# Designing a nanobody against a Lachnospiraceae zinc-ribbon protein

The target is a zinc-ribbon domain-containing protein from unclassified Lachnospiraceae, possibly a single domain of it.

Target sequence: MAFGAKKDNTSAEVKSIEASLKQVEDTQKRMVYQLGELFYESNKDNEGIDEIYKEKVDTIKKLEYNAKVWNNRKLKTQGLRMCDNCGNTLPYDSSFCNKCGYKLQPVSEELVII

Starting nanobody, numbered sequentially along the chain: QVQLVESGGGLVQPGGSLRLSCAASGSDIRLLTVGWYRQAPGEQRESVASMNIGGTTKYADSVKGRFTISRDNAKNTVALQMNSLKPEDTAVYYCHAKEREGLGYEHYWGQGTQVTVSS

Predicted starting complex, target first:
Amino acid sequence: MAFGAKKDNTSAEVKSIEASLKQVEDTQKRMVYQLGELFYESNKDNEGIDEIYKEKVDTIKKLEYNAKVWNNRKLKTQGLRMCDNCGNTLPYDSSFCNKCGYKLQPVSEELVII
Amino acid sequence: QVQLVESGGGLVQPGGSLRLSCAASGSDIRLLTVGWYRQAPGEQRESVASMNIGGTTKYADSVKGRFTISRDNAKNTVALQMNSLKPEDTAVYYCHAKEREGLGYEHYWGQGTQVTVSS
Repeated sequence: MAFGAKKDNTSAEVKSIEASLKQVEDTQKRMVYQLGELFYESNKDNEGIDEIYKEKVDTIKKLEYNAKVWNNRKLKTQGLRMCDNCGNTLPYDSSFCNKCGYKLQPVSEELVII
Repeated sequence: QVQLVESGGGLVQPGGSLRLSCAASGSDIRLLTVGWYRQAPGEQRESVASMNIGGTTKYADSVKGRFTISRDNAKNTVALQMNSLKPEDTAVYYCHAKEREGLGYEHYWGQGTQVTVSS
């Protein structure tokens, strides 16, 4: 009697279904994340949003600032900085951006508390 | 990947009007913060107008009431209507877009179109 053949079919079918479920779950997670990004970008300067969203928007702003500080620290160890006006990377001790002419300001160096 | 191409620049008399257009490719303009910058010779490139993905606009004080930014989602274009033009509006005008990427933004620039306001 070939008991293993039926069990193997069921196991392969289950694995195929699980792969399809995973794809659906991953797609849903991507859509929920994108919805949050769209809301943030549309509303980050909107003072009229509900307080429950305002708290998250404010936290994201602080995280973006801290990420900029960490990137500035990384660039500084490489002898570099970024122009705040056009995004050009240039020597750390530059006074002006050689791409857009912007007078460079001191890089942001201090993290904020979340 | 986002490419921006400006058009509509030219020579115009003071008090005249001009409409700049920016064709975007490589991304849906509805997902971008878009805007216009300008740069006169020897000066810094400065923001003129911007629109976020929610449609909120911002303008430089020097152009408020005279310039209007708009977008056409079907054509994937951004426009700048410039009315009551003055000699001080003479500059190269750049289309700008930014797209959220990870913890920051990617910035995209057009090559620029010349606007000259002169008698």

Every structure and binding outcome described here is a computational prediction, not a measurement.

## The CDR loops and the target's helices

Step 1. What happens when the binder has phenylalanine in place of Leu31, in CDR1, and serine in place of Arg100, in CDR3?

Result: The design ranks worse than the start, with no reliable binding pose. Leu31 only grazes the target's Leu38, whereas Arg100 forms salt bridges with the target's Glu37, Glu41 and Glu64 and rests against Tyr40. Short, neutral serine probably cannot serve this acidic patch, though the bulkier phenylalanine may also contribute.

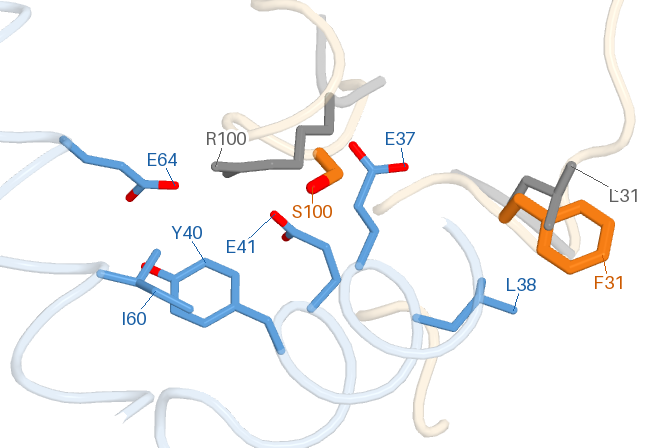
Serine in place of Arg100 and phenylalanine in place of Leu31, overlaid on the earlier pose near target Glu37, Leu38, Glu41 and Glu64, with old side chains gray, new ones orange and target residues blue. Dashes in these pictures mark polar contacts in a single prediction; the discussion ignores those that don't recur across predictions.

Step 2. How does CDR3 fare with lysine in place of both Arg100 and Tyr105?

Result: Predicted affinity falls, and the binder cannot be placed with confidence. Position 100 stays positive, but position 105 loses a tyrosine that lies against the target's Glu41 and hydrogen-bonds to Glu41 and Lys44. A lysine there might repel Lys44, although this step cannot separate the two mutations.

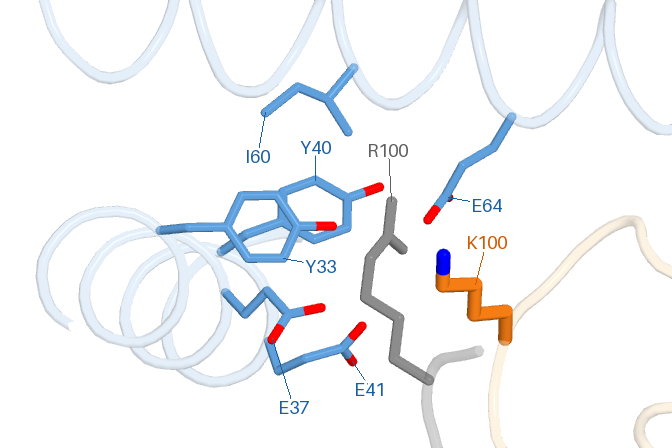
Lysine in place of Arg100, with target Glu37, Tyr40, Glu41 and Glu64.

Step 3. What does glutamate in place of Lys98, at the base of CDR3, do?

Result: The ranking is essentially unchanged. Lys98 sits near the target's like-charged Lys44, and glutamate removes that pairing without forming a lasting contact of its own. The repulsion seems to cost little, and the start remains the best design so far.

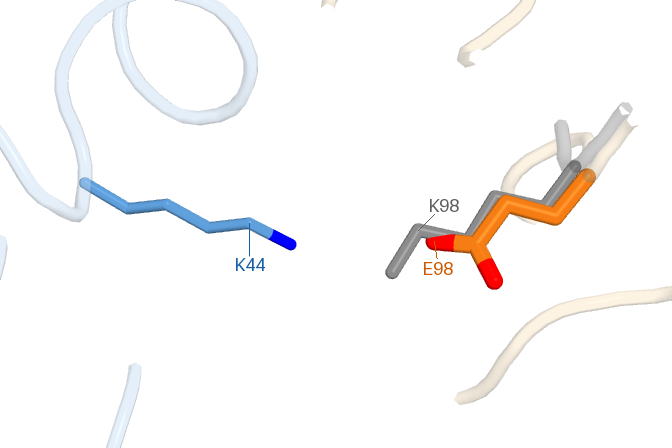
Glutamate in place of Lys98, near target Lys44.

Step 4. What follows from threonine in place of Ile53, in CDR2, with arginine in place of Leu103, in CDR3?

Result: The pair is computed to be unfavorable and yields no dependable pose. Ile53 lies against the target's Leu38 and Glu41, and Leu103 against its Ala67. Both mutations bring polar groups to nonpolar contacts, and either could account for the decline.

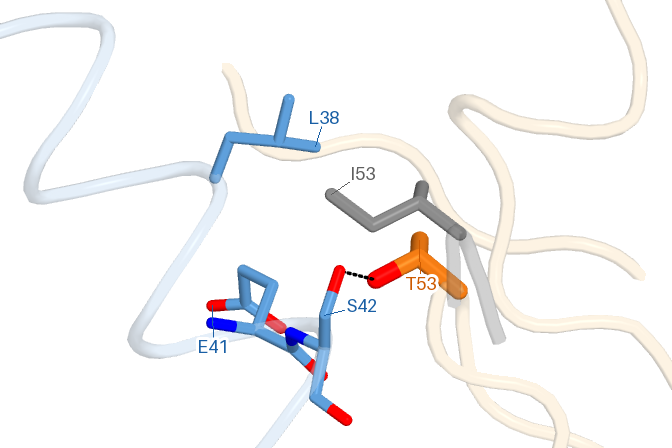
Threonine in place of Ile53, beside target Leu38, Glu41 and Ser42.

Step 5. How does CDR2 respond to tyrosine in place of Asn52?

Result: Predicted affinity decreases, and the pose becomes uncertain. Asn52 hydrogen-bonds to the backbone of the target's Ser42. Such a bond depends on close spacing, which a large aromatic ring probably cannot reproduce.

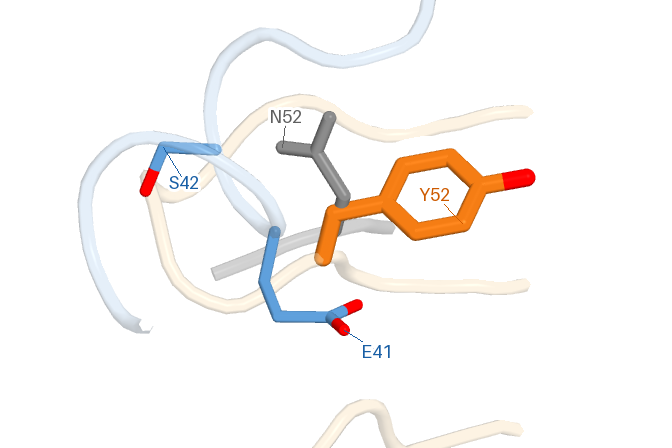
Tyrosine in place of Asn52, beside target Glu41 and Ser42.

Step 6. What comes of glycine in place of Glu99 and leucine in place of Gly104, both in CDR3?

Result: Predicted affinity rises sharply, making this the best design so far, and both mutations are carried forward. Neither original residue has a steady contact, nor does Gly99, but Leu104 now packs against the target's helical Ala67 and Asn71.

The binder's Arg100 leaves the target's Glu37 and Tyr40 and, along with Tyr105, settles against Glu64. In the framework, Gln44 gains contact with the target's Gly101. The leucine plausibly covers unused surface, while Gly99 may help the loop adjust, so the credit belongs to the pair.

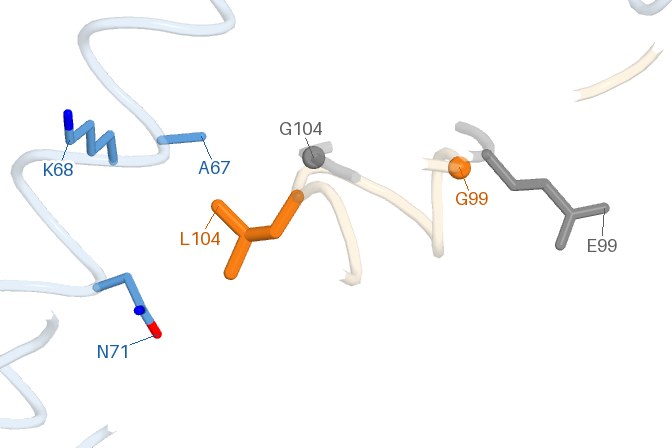
Leucine in place of Gly104 and glycine in place of Glu99, with target Ala67, Lys68 and Asn71.

## The edges of the interface

Step 7. What is the effect of phenylalanine in place of Leu103 and aspartate in place of His107, both in CDR3?

Result: The design ranks about level with the best so far, and neither mutation is kept. Phe103 touches the target's Ala67 just as leucine does. His107 lies against the target's Cys86 and Gly87, while the smaller aspartate reaches only Cys86. Both positions look tolerant, unless their effects cancel.

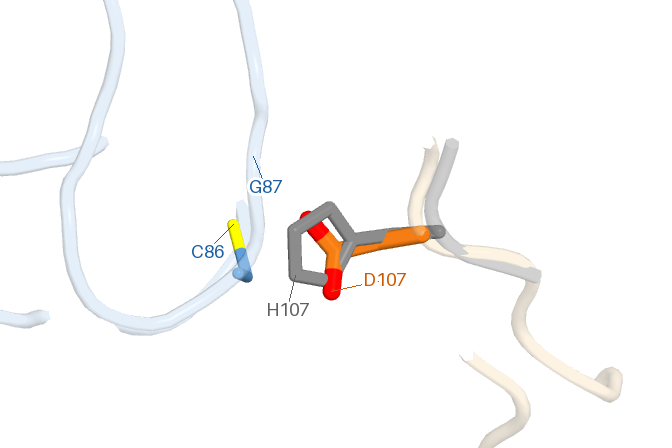
Aspartate in place of His107, beside target Cys86 and Gly87.

Step 8. What changes with histidine in place of Lys58, in CDR2?

Result: Predicted affinity holds about steady, and Lys58 stays. The lysine forms a salt bridge with Asp45 in a target loop, whereas histidine makes no persistent contact. The bridge apparently adds little, as is common when water competes for the charges.

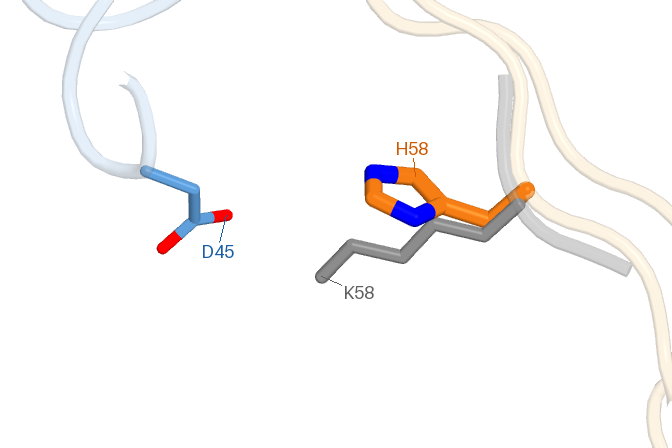
Histidine in place of Lys58, near target Asp45.

## The surface around the target's Glu41 and Glu64

Step 9. How does the binder fare with arginine in place of Asn52, in CDR2, and valine in place of Tyr105, in CDR3?

Result: It ranks worse. Arg52 trades the hydrogen bond to the target's Ser42 backbone for one to the Glu41 backbone, and forms a salt bridge with Asp45, but also approaches the positive Lys44. Val105 keeps none of the tyrosine's contacts with the target's Glu41, Lys44 and Glu64.

The binder's Gly54 also loses its backbone hydrogen bond to Ser42, and Arg100 its packing against Glu64. The new interactions appear not to repay these losses.

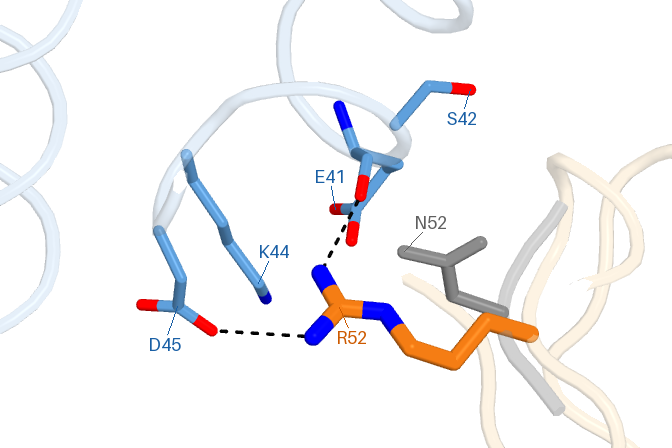
Arginine in place of Asn52, among target Glu41, Ser42, Lys44 and Asp45.

Step 10. What happens with tyrosine in place of Arg100, as the only mutation?

Result: Predicted affinity falls steeply, and no convincing pose emerges. In the best design so far, Arg100 forms salt bridges with the target's Glu41 and Glu64. Tyrosine is neutral and rigid, which suggests that this site needs a positive charge on a flexible side chain.

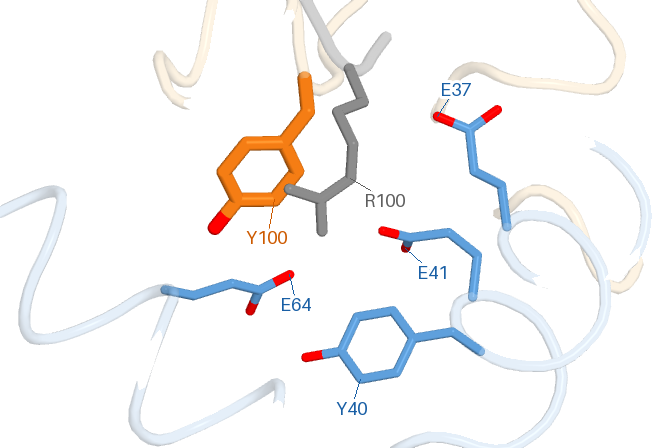
Tyrosine in place of Arg100, with target Glu37, Tyr40, Glu41 and Glu64.

Step 11. And what about lysine in place of Arg100, also on its own?

Result: Predicted affinity increases, and Lys100 joins the best design so far. It retains the salt bridge and packing with the target's Glu64 but gives up the bridge to Glu41. The framework's Gln39 also gains packing against the target's Cys100.

The slimmer cation may fit more easily, though the contacts do not fully explain the gain. This points to Lys105 as the likelier liability in step 2, bearing in mind that the loop has since changed.

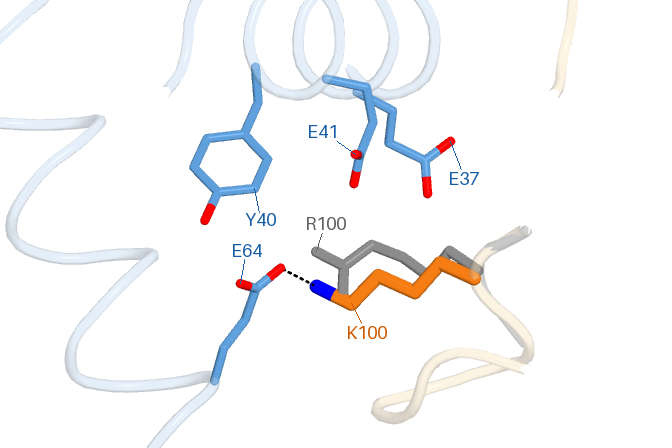
Lysine in place of Arg100, with target Glu37, Tyr40, Glu41 and Glu64.

Step 12. What do threonine in place of Asn52 and tyrosine in place of Lys100 do together?

Result: The combination is computed to be strongly unfavorable, leaving the pose unresolved. It removes both the asparagine that bonds to the target's Ser42 and the charge that pairs with its Glu64. Tyrosine at 100 is already costly alone in step 10, so little can be concluded about threonine.

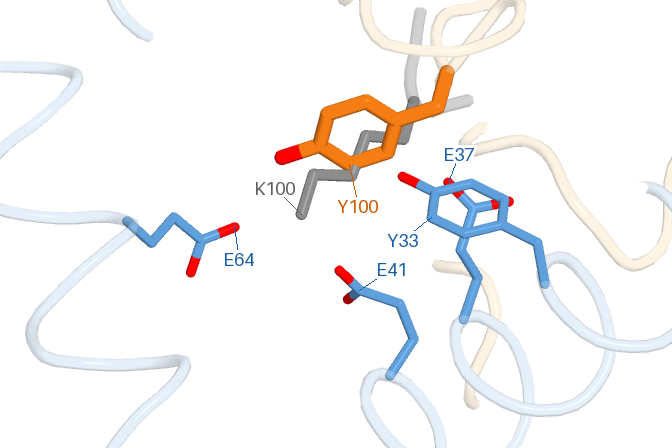
Tyrosine in place of Lys100, with target Tyr33, Glu37, Glu41 and Glu64.

Step 13. What if the same positions take aspartate in place of Asn52 and phenylalanine in place of Lys100?

Result: The design ranks far worse, again without a trustworthy pose. Phenylalanine cannot form a salt bridge with the target's Glu64. Aspartate resembles asparagine in shape but cannot normally donate a hydrogen bond to the target's Ser42 backbone, and it brings negative charge near Glu41. Either change could be responsible.

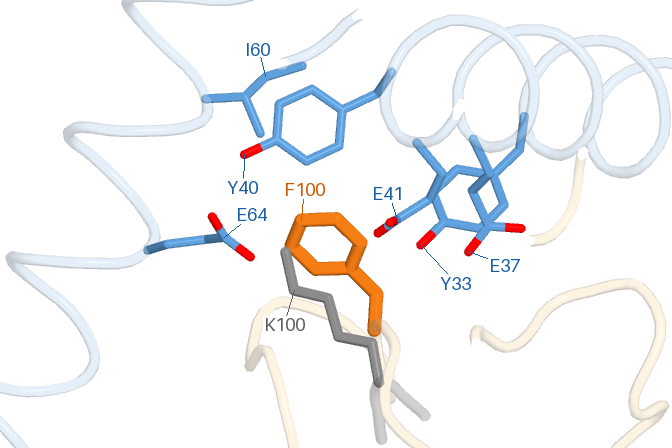
Phenylalanine in place of Lys100, with target Glu37, Tyr40, Glu41 and Glu64.

## The loop tips and the target's Leu38, Ser42 and Ala67

Step 14. How does the tip of CDR3 respond to proline in place of Leu103?

Result: Predicted affinity hardly moves, and the mutation is not adopted. Proline rests against the target's Ala67, as leucine does. Together with the phenylalanine in step 7, this suggests that the position accepts nonpolar side chains of quite different shapes.

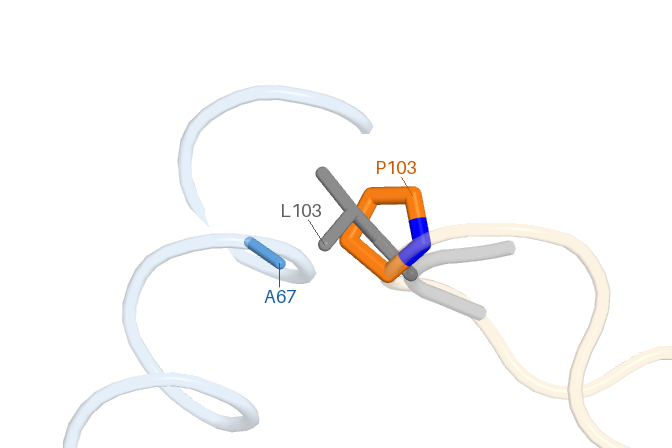
Proline in place of Leu103, beside target Ala67.

Step 15. What follows from leucine in place of Ile53, in CDR2, and isoleucine in place of Tyr105, in CDR3?

Result: Predicted affinity decreases greatly. Leu53 keeps the contact with the target's Glu41 and adds Leu38, but Ile105 has no stable partner, forfeiting the tyrosine's hydrogen bonds and packing.

Elsewhere, the binder's Asn52 switches its hydrogen bond from the target's Ser42 to Glu41, Lys98 moves away from the target's Lys44, and Trp109 loses contact with the target's Lys99. Losing the tyrosine's ring and hydroxyl is the likelier cause, though it is not isolated.

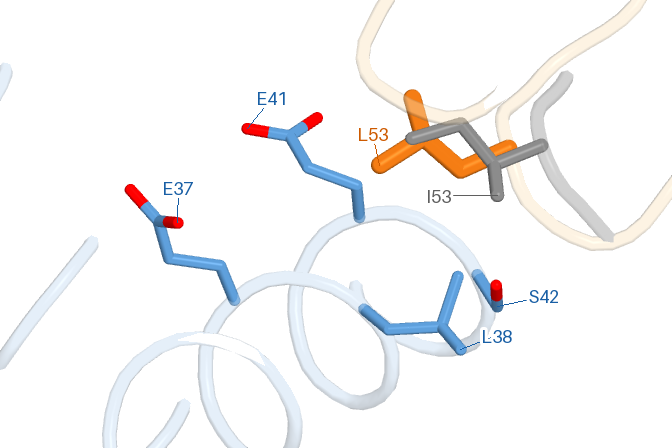
Leucine in place of Ile53, with target Glu37, Leu38, Glu41 and Ser42.

Step 16. What is the effect of aspartate in place of Gly54, in CDR2, with valine in place of Tyr105?

Result: The design ranks much worse and has no well-defined pose. Gly54 hydrogen-bonds through its backbone to the target's Ser42, and a charged side chain may disturb that close approach. Valine, as in step 9, lacks the reach and hydroxyl that tyrosine offers the target's Glu41, Lys44 and Glu64. Both changes may contribute.

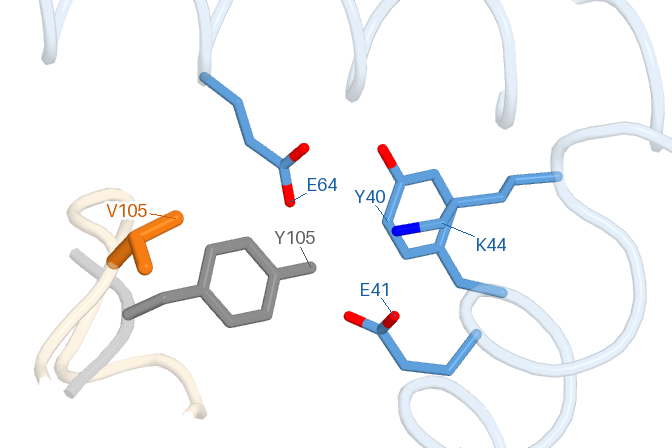
Valine in place of Tyr105, with target Tyr40, Glu41, Lys44 and Glu64.

Step 17. What comes of proline in place of Ile53, in CDR2, and alanine in place of Leu103, in CDR3?

Result: Predicted affinity rises, and both mutations are kept. Pro53 preserves the packing against the target's Glu41, while Ala103 only brushes Ala67, where leucine sat snugly. The binder's Leu31 now packs against the target's Leu38. Proline may stiffen CDR2 in a useful shape, but the contacts do not reveal which mutation brings the gain.

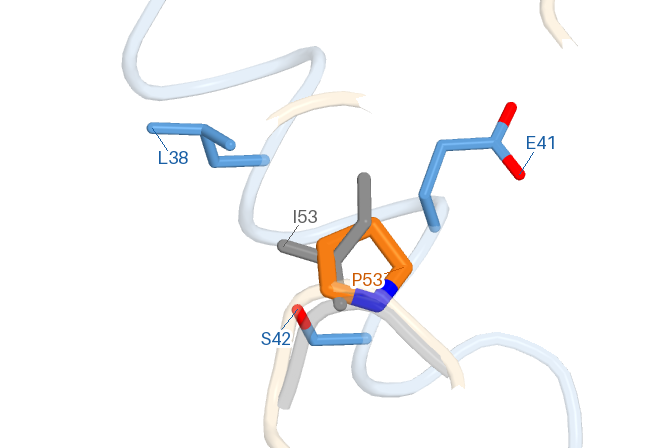
Proline in place of Ile53, beside target Leu38, Glu41 and Ser42.

## What this target wants from a binder

The best design overall is that of step 17, carrying Pro53, Gly99, Lys100, Ala103 and Leu104. It ranks far better than the start, and its interface is predicted with confidence.

Final sequence: QVQLVESGGGLVQPGGSLRLSCAASGSDIRLLTVGWYRQAPGEQRESVASMNPGGTTKYADSVKGRFTISRDNAKNTVALQMNSLKPEDTAVYYCHAKGKEGALYEHYWGQGTQVTVSS

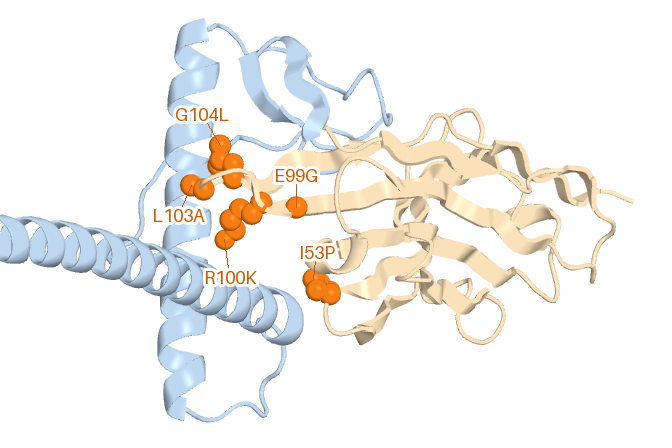
The whole final complex, with the target pale blue, the binder pale orange and side chains that differ from the start as orange spheres.

On the target's helices, the predictions favor a positive side chain at binder position 100, with lysine ahead of arginine, paired with Glu64. They favor tyrosine at 105, hydrogen-bonding to the target's Glu41, Lys44 and Glu64, and leucine at 104, covering its Ala67 and Asn71, in combination with Gly99.

In CDR2, they favor keeping the compact Asn52 and Gly54 for hydrogen bonds to the target's Ser42, with Pro53 against Glu41, a gain seen only alongside Ala103. The binder's Leu31 adds a nonpolar contact with the target's Leu38. The framework's Gln39, Gln44, Arg45 and Trp109 meet the target's cysteine-bearing loops around Cys86 and Cys100, though no step tests them. Binder positions 58, 98, 103 and 107 appear more forgiving.

The predictions argue against neutral residues at 100, especially aromatic ones, and against bulky residues at 52. Every design that replaces Tyr105 also ranks worse, although each carries a second mutation.